This site poses a problem of mixed chemistry: a binder must cover exposed hydrophobic side chains while accommodating the many lysines and arginines around them. The target is a protein encoded on chromosome K of the yeast Candida glabrata (Nakaseomyces), strain CBS138. All structures and binding effects described here are computed, not measured.

Target sequence: MLALNLIRGVSRSAGVRFLQTSPIVWSKTAEGAKGKDKDAKSGVSRKDLIKQFGPKRPAAAFILYTVQERANATAENPGLSTKEISAVLGEKWRQLSEYEKEPYFQKTQQALEEYKTKKQEFEAMLPPKKPLSPFLLFSNEVREEIKSQNPSLSFGDLASLIGRRWKSLGEYEKKKYYDRYAENKSSWEQEVQRKLQNFKL

Starting binder: MSDEDLTPEERAERRARRLFKRLLRRLEASGLPRTPEEEDLVDELDDAIDDGDEEEAQFVFDLAMHHRREEEEAAQ

Structure prediction before any mutation:
């Protein structure tokens, strides 16, 4: 149960992580049912699968504190509404020392470690994220080059430069990104079909 | 609840979700339809947030904001 309560993504490294996945409307393949579009837009997305089948993130330390202390706070303040009691608990929590908070952090940390294990096992069952679009493939390729050559650029200036470079590309230059996307999408569609067998939809 | 009550990861997630809300508000307030590129950027931002990659979320947010500014300028 403890491992069912977290959406805590793992940072992706280079390579396959740059194949974009998103709330693709996941559809069942046509092979097992009447022909539906193979576009995942009509089905259950990765986000829906995580929400429906994934482990849940455990309660934060403050939430554990409020569960334990709500009765006392209510007794001490019998005229306060639920929202006002929550405000009282928040202020009391802020005033606790680190020593007084430590038991709650220890409980949450243990639950988070269990959750990470369950999440990792669950993520292996998920269909892959959809591949990065041609623009995003380009953006990732040139971002590292530009950052290497201009490490002081702000994120906003970097984004503007990338956007302008994309607009300046001719159709021949963009073709390699569209071709890469088409290849990645073909591989992705096959893997999605295989992974959906892990779920009872 | 204050930021000091959150883990660093939880604080990063809150910051990234605020970026997502800002982008959605900007796109809605613009009154212009989303381009296919912007739809892909919204999806990638959502993925970066789910992955806990705040740096990627910021980068994708800035790409999307730039694209929206250009669409607004072209329409004005």
């Amino acid at each position: 149960m403890l491992a069912l309560n977290l959406i805590r993504g793992v940072s992706r490294s280079a390579g396959v992580r740059f194949l974009q996945t998103s709330p693709i409307v996941w559809s069942k393949t046509a092979e097992g049912a009447k022909g539906k579009d193979k576009d995942a837009k009509s089905g259950v997305s990765r986000k829906d699968l995580i929400k429906q089948f994934g482990p849940k993130r455990p309660a934060a330390a403050f939430i554990l504190y409020t569960v334990q202390e709500r009765a006392n706070a209510t007794a001490e303040n019998p005229g306060l509404s639920t929202k006002e009691i929550s405000a009282v608990l928040g202020e009391k929590w802020r005033q606790l020392s680190e020593y007084e908070k430590e038991p709650y952090f220890q409980k949450t940390q243990q639950a988070l470690e269990e959750y990470k294990t369950k999440k990792q096992e669950f993520e292996a069952m998920l269909p892959p994220k959809k591949p990065l679009s041609p623009f995003l493939l380009f953006s990732n390729e040139v971002r590292e080059e530009i950052k290497s050559q201009n490490p002081s650029l702000s994120f906003g200036d970097l984004a503007s430069l990338i956007g302008r470079r994309w607009k300046s590309l001719g159709e021949y230059e963009k073709k390699k990104y569209y071709d890469r996307y088409a290849e990645n999408k073909s591989s992705w569609e096959q893997e999605v079909q295989r992974k959906l067998q892990n779920f009872k939809l | 609840m204050s930021d000091e009550d959150l883990t660093p990861e939880e604080r990063a997630e809150r910051r990234a979700r605020r970026l997502f809300k800002r982008l959605l508000r900007r796109l809605e307030a613009s009154g212009l339809p989303r381009t296919p590129e912007e739809e892909d950027l919204v999806d990638e931002l959502d993925d970066a947030i789910d992955d806990g990659d705040e740096e990627e979320a910021q980068f994708v947010f800035d790409l999307a904001m730039h694209h929206r500014r250009e669409e607004e300028e072209a329409a004005q």

The binder is a 76-residue helical miniprotein. Its acidic second helix faces several target lysines, and its third helix lies against the hydrophobic patch. Each variant is made from the best design so far, called the parent, and compared with it.

## Variant 1: position 4

Changing the binder's glutamate 4 to asparagine leaves predicted affinity about the same. Neither side chain holds a steady target contact from this loop, so the charge seems dispensable. The starting design remains the parent.

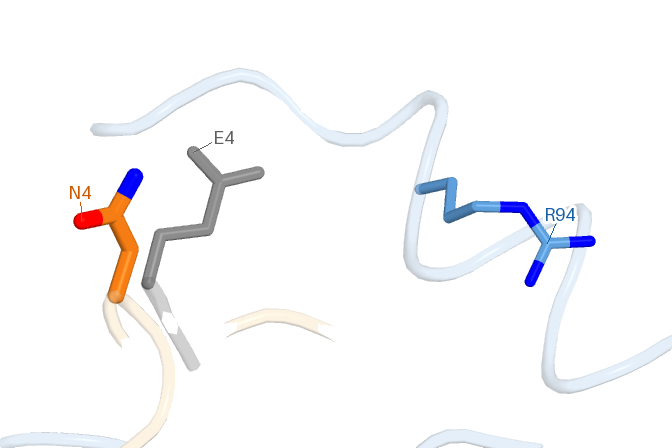
Glutamate 4 to asparagine near target Arg94, with the old side chain gray, the new one orange and target residues blue. Only one of the repeated predictions is pictured each time, with dashes for its possible hydrogen bonds; the text goes by what most predictions agree on, which may be fewer bonds.

## Variant 2: position 59

The edit of phenylalanine 59 to arginine is predicted to diminish binding. In the parent, this third-helix ring rests against target Arg143, Leu158 and Ile162, whereas the variant cannot be placed reliably. A positive charge probably suits neither the hydrophobic pair nor the neighboring arginine. The edit is dropped.

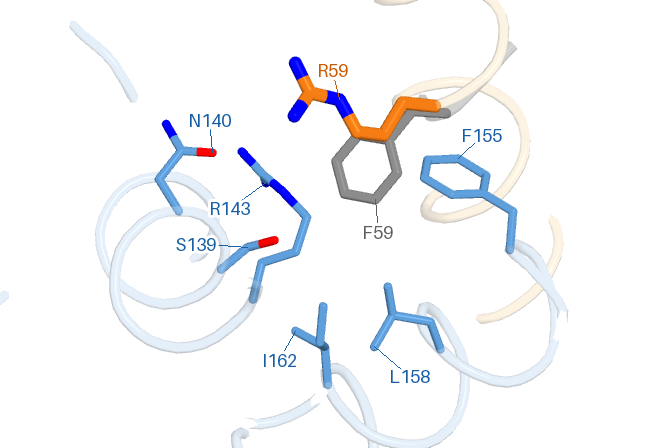
Phenylalanine 59 to arginine, with target Arg143, Leu158 and Ile162.

## Variant 3: position 17

With arginine 17 to tyrosine, the modelled interaction is essentially unchanged. The first-helix arginine has no steady partner, and tyrosine only grazes target Val25. The binder shifts, and its Glu44 and Asp47 form salt bridges to target Arg8, with no apparent net benefit. The parent stays.

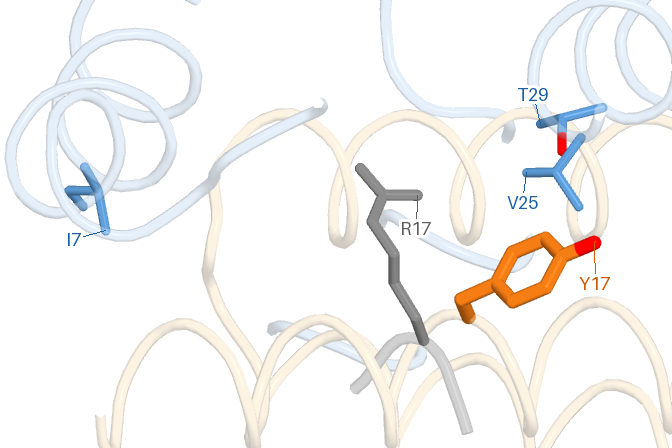
Arginine 17 to tyrosine, with target Ile7, Val25 and Thr29.

## Variant 4: positions 12 and 46

Together, alanine 12 to glutamate and aspartate 46 to glutamate are predicted to boost binding. Position 12, in the first helix, makes no steady contact before or after. In the second helix, Asp46 forms a salt bridge with target Lys47, while the longer Glu46 lies against that lysine.

The binder shifts, adding a backbone hydrogen bond between its Asp50 and target Lys119 but bringing its Glu9 near the like-charged target Glu113. Neither edit can be credited alone, and both enter the new parent.

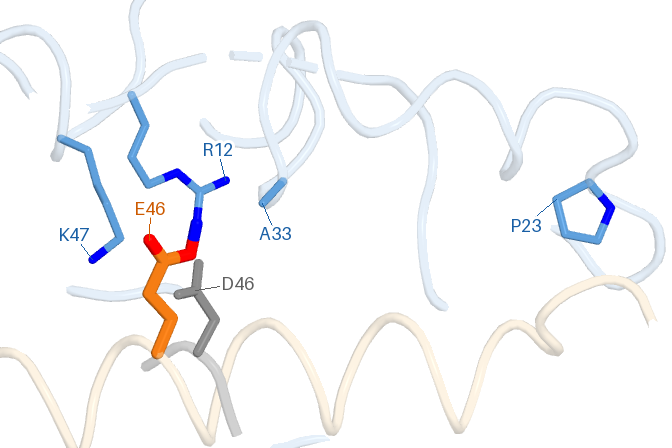
Aspartate 46 to glutamate, with target Lys47, Arg12, Pro23 and Ala33.

## Variant 5: positions 10 and 39

Predicted affinity is far lower when glutamate 10 to serine is combined with glutamate 39 to leucine. In the parent, first-helix Glu10 touches target Ala60, and second-helix Glu39 brushes target Arg17. The variant has no dependable bound arrangement. Losing negative charge against a basic target may contribute, but the edits cannot be separated. Both are dropped.

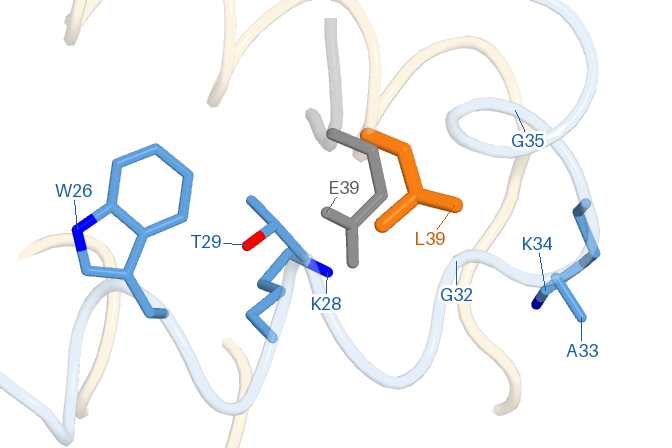
Glutamate 39 to leucine, with target Trp26, Lys28 and Lys34.

## Variant 6: positions 59 and 66

Pairing phenylalanine 59 to tyrosine with histidine 66 to methionine makes the modelled interaction weaker. Tyr59 keeps the ring's contacts and adds a hydrogen bond to the backbone of target Ser139. Farther along the third helix, Met66 touches target Ala159, Ser160 and Gly163 but lacks the histidine's hydrogen bond to Ser160. Either that loss or the cost of accommodating a hydroxyl could be responsible. Neither edit is kept.

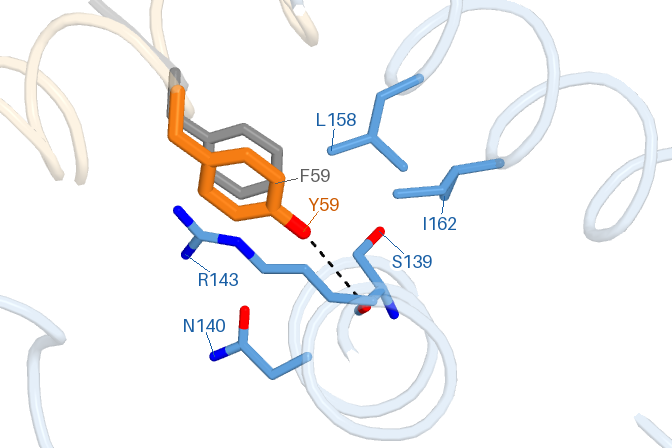
Phenylalanine 59 to tyrosine, with target Ser139, Arg143, Leu158 and Ile162.

## Variant 7: position 70

Changing glutamate 70 to methionine is predicted to diminish binding sharply. Glu70, late in the third helix, forms a salt bridge with target Lys167. Neutral methionine cannot do so, and the variant's placement becomes uncertain. An acid plausibly suits this basic edge of the site, and the parent keeps it.

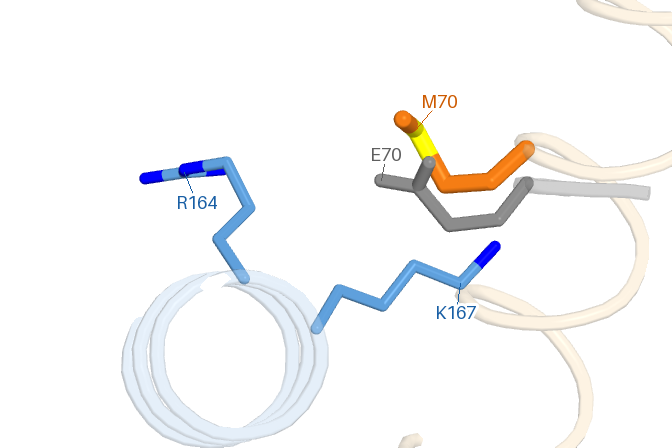
Glutamate 70 to methionine, with target Arg164 and Lys167.

## Variant 8: positions 20 and 66

The modelled interaction gets much weaker with phenylalanine 20 to valine plus histidine 66 to leucine, and no trustworthy complex emerges. Phe20 has no steady target contact, though shrinking it might disturb the binder's fold. Leucine, like methionine, cannot reproduce the histidine's hydrogen bond to target Ser160. That shared loss is suggestive, but neither replacement is tested alone. Both edits are discarded.

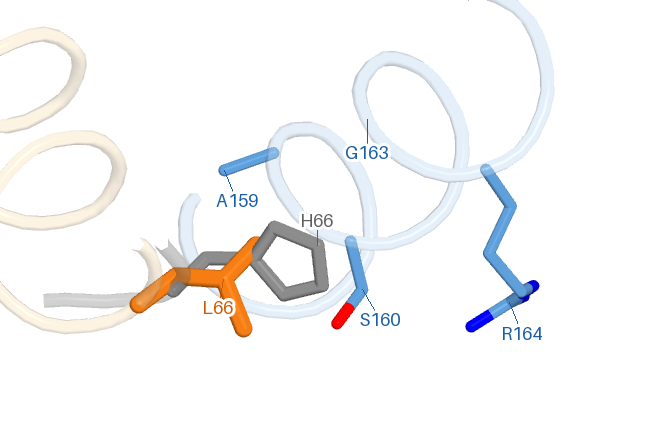
Histidine 66 to leucine, with target Ala159, Ser160, Gly163 and Arg164.

## Variant 9: position 63

With leucine 63 to asparagine, predicted affinity is far lower. From the third helix, Leu63 nestles among target Phe135, Ala159 and Ile162, while the variant finds no convincing position. A polar amide would probably give up water here without gaining hydrogen-bond partners. Leucine stays.

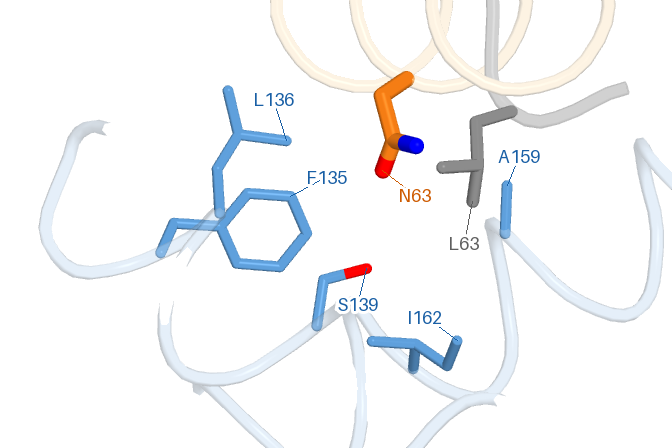
Leucine 63 to asparagine, with target Phe135, Ala159 and Ile162.

## Variant 10: position 58

Changing glutamine 58 to arginine has little effect on predicted binding. The third-helix glutamine leans on target Phe155, whereas arginine has no steady contact. The binder shifts, losing both the Asp50 backbone hydrogen bond and the unfavorable approach of Glu9 to target Glu113, which may offset each other. The parent is retained.

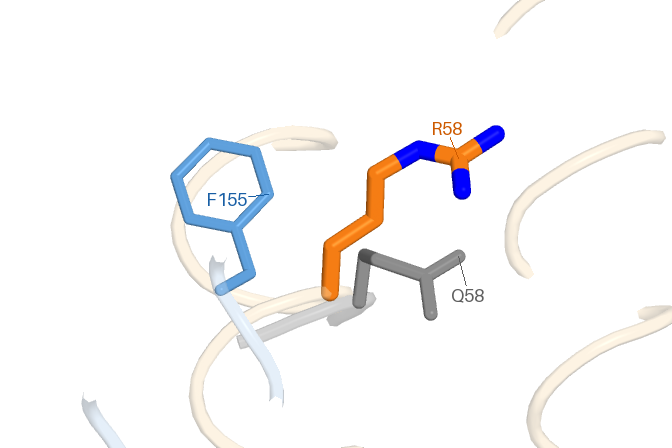
Glutamine 58 to arginine, with target Phe155.

## Variant 11: position 62

The modelled interaction gets stronger with aspartate 62 to glutamate. Both acids contact target Phe155 and Gly156, but the extra methylene may let the third helix settle better: binder Phe59 now also reaches Phe155, and binder Glu9 moves away from target Glu113. Binder Glu70 loses its salt bridge to Lys167, so that particular pairing appears not to be essential. This variant becomes the parent.

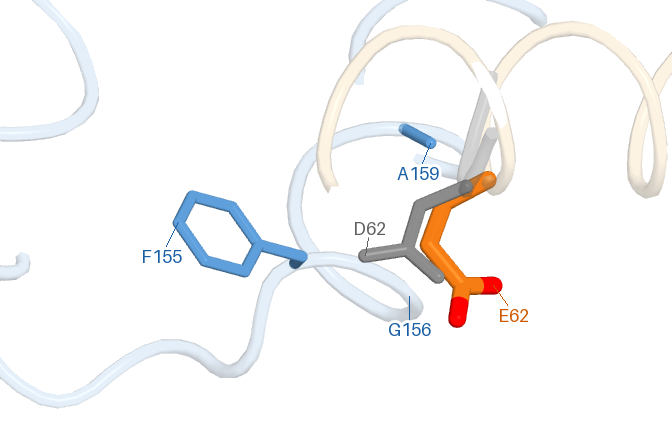
Aspartate 62 to glutamate, with target Phe155, Gly156 and Ala159.

## Variant 12: position 34

Arginine 34 to proline is predicted to diminish binding. The arginine, in the loop before the second helix, has no steady partner. Proline and binder Leu27 both meet target Trp26, while binder Met1 leaves target Ala60. Proline's restricted backbone may reposition the binder unhelpfully despite the added contacts. The edit is dropped.

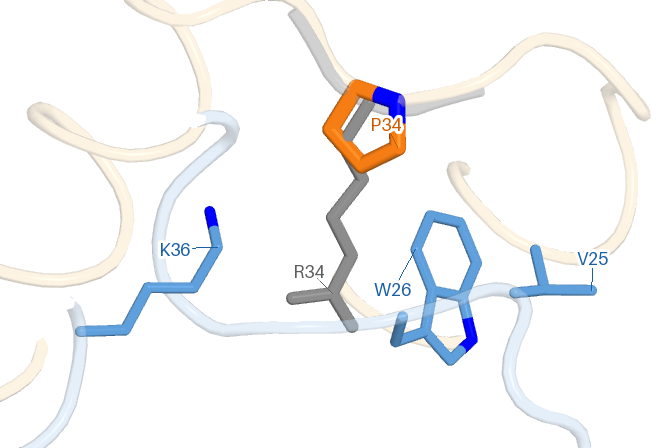
Arginine 34 to proline, with target Val25, Trp26 and Lys36.

## Variant 13: position 47

Predicted affinity is much lower after changing aspartate 47 to methionine. This second-helix position still touches target Lys129 and now also target Arg8. As the binder shifts, however, its Asp5 loses a hydrogen bond and packing with target Trp93, and its Glu37 leaves target Phe135. These distant losses may matter more than the local change. Aspartate is retained.

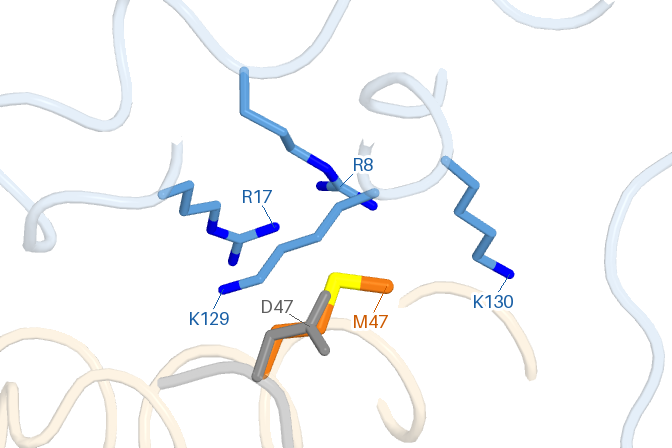
Aspartate 47 to methionine, with target Arg8, Arg17, Lys129 and Lys130.

## Variant 14: position 41

With leucine 41 to asparagine, the modelled interaction gets weaker. The second-helix leucine sits against target Leu136, whereas asparagine only skims it and Phe135. Binder Glu37, Asp43 and Glu46 also lose packing contacts, although other residues reach target Trp26. The patch probably needs a nonpolar partner, and the parent stays.

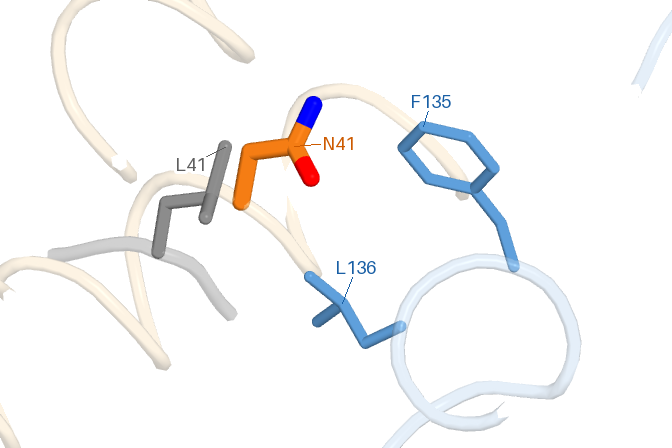
Leucine 41 to asparagine, with target Phe135 and Leu136.

## Variant 15: position 56

Changing glutamate 56 to tyrosine is predicted to boost binding. This third-helix position trades a salt bridge with target Arg143 for a hydrogen bond and packing with target Asn140. Binder Glu55 also pairs with target Lys147, and binder Phe59 reaches target Ser139. Offering both a ring surface and a polar group, tyrosine may suit this border of the patch better. The variant becomes the parent.

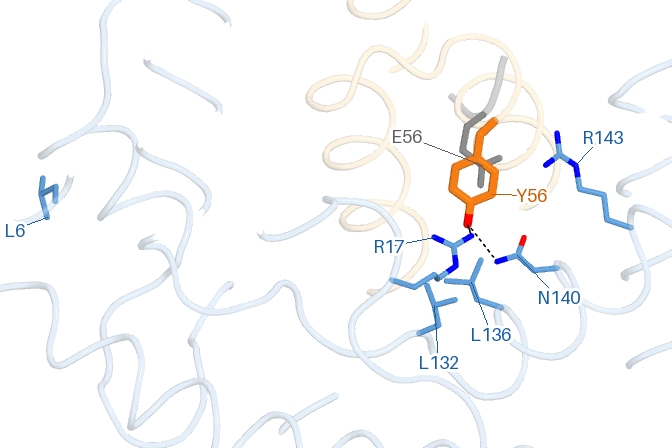
Glutamate 56 to tyrosine, with target Leu136, Asn140 and Arg143.

## Variant 16: positions 37 and 47

Combining glutamate 37 to arginine with aspartate 47 to leucine leaves predicted affinity roughly level. In the second helix, Arg37 still touches target Phe135 but lacks the glutamate's hydrogen bond to target Ser133, and Leu47 stays against target Lys129. Binder Glu55 switches from target Lys147 to Arg143.

Charge loss at position 47 therefore seems an incomplete explanation for the methionine result. Binder His66 also loses its hydrogen bond to Ser160, so that bond may be dispensable. Neither edit is kept.

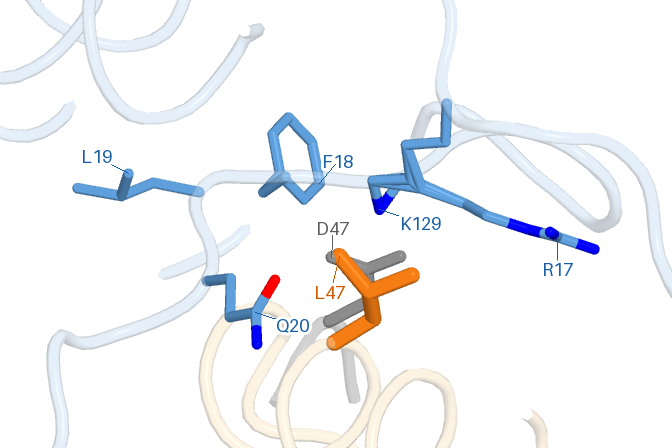
Aspartate 47 to leucine, with target Arg17, Phe18 and Lys129.

## The design and its target

Variant 15 is the best overall, with a confidently modelled interface and far higher predicted affinity than the start. It carries alanine 12 to glutamate, aspartate 46 to glutamate, glutamate 56 to tyrosine and aspartate 62 to glutamate.

Final binder: MSDEDLTPEEREERRARRLFKRLLRRLEASGLPRTPEEEDLVDELEDAIDDGDEEYAQFVFELAMHHRREEEEAAQ

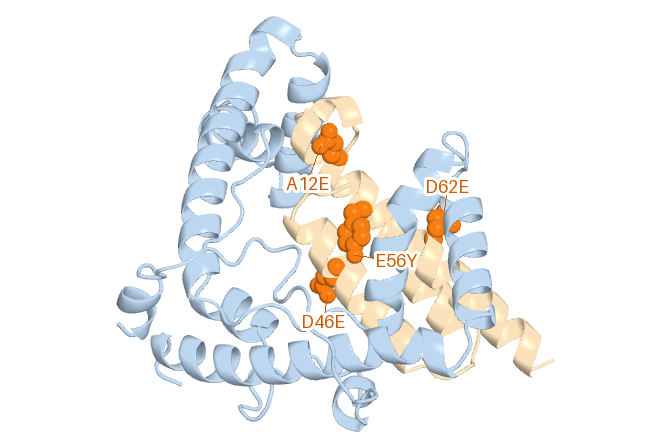
The final complex, with the target pale blue, the binder pale orange and the side chains that differ from the start as orange spheres.

The predictions favor a hydrophobic center, with binder Leu41, Phe59 and Leu63 covering target Phe135, Leu136, Phe155, Leu158 and Ile162. At its border, they favor tyrosine at binder position 56 and glutamate at 62. Histidine at 66 is the cautious choice, though the evidence comes only from paired edits.

Around this center, the predictions favor acids facing basic residues. In the final model, binder Asp5, Glu46, Asp51 and Glu55 pair with target Lys101, Lys47, Lys129 and Lys147 respectively, and binder Asp40 and Asp43 share target Lys130. Glu70 is worth keeping even without a persistent salt bridge.

They disfavor asparagine at binder positions 41 and 63, arginine at 59, proline at 34, and methionine at 47 or 70. Extra contacts with target Trp26 or Arg8 bring no predicted gain in these variants, so the computed preference is for preserving the hydrophobic center and refining its edges.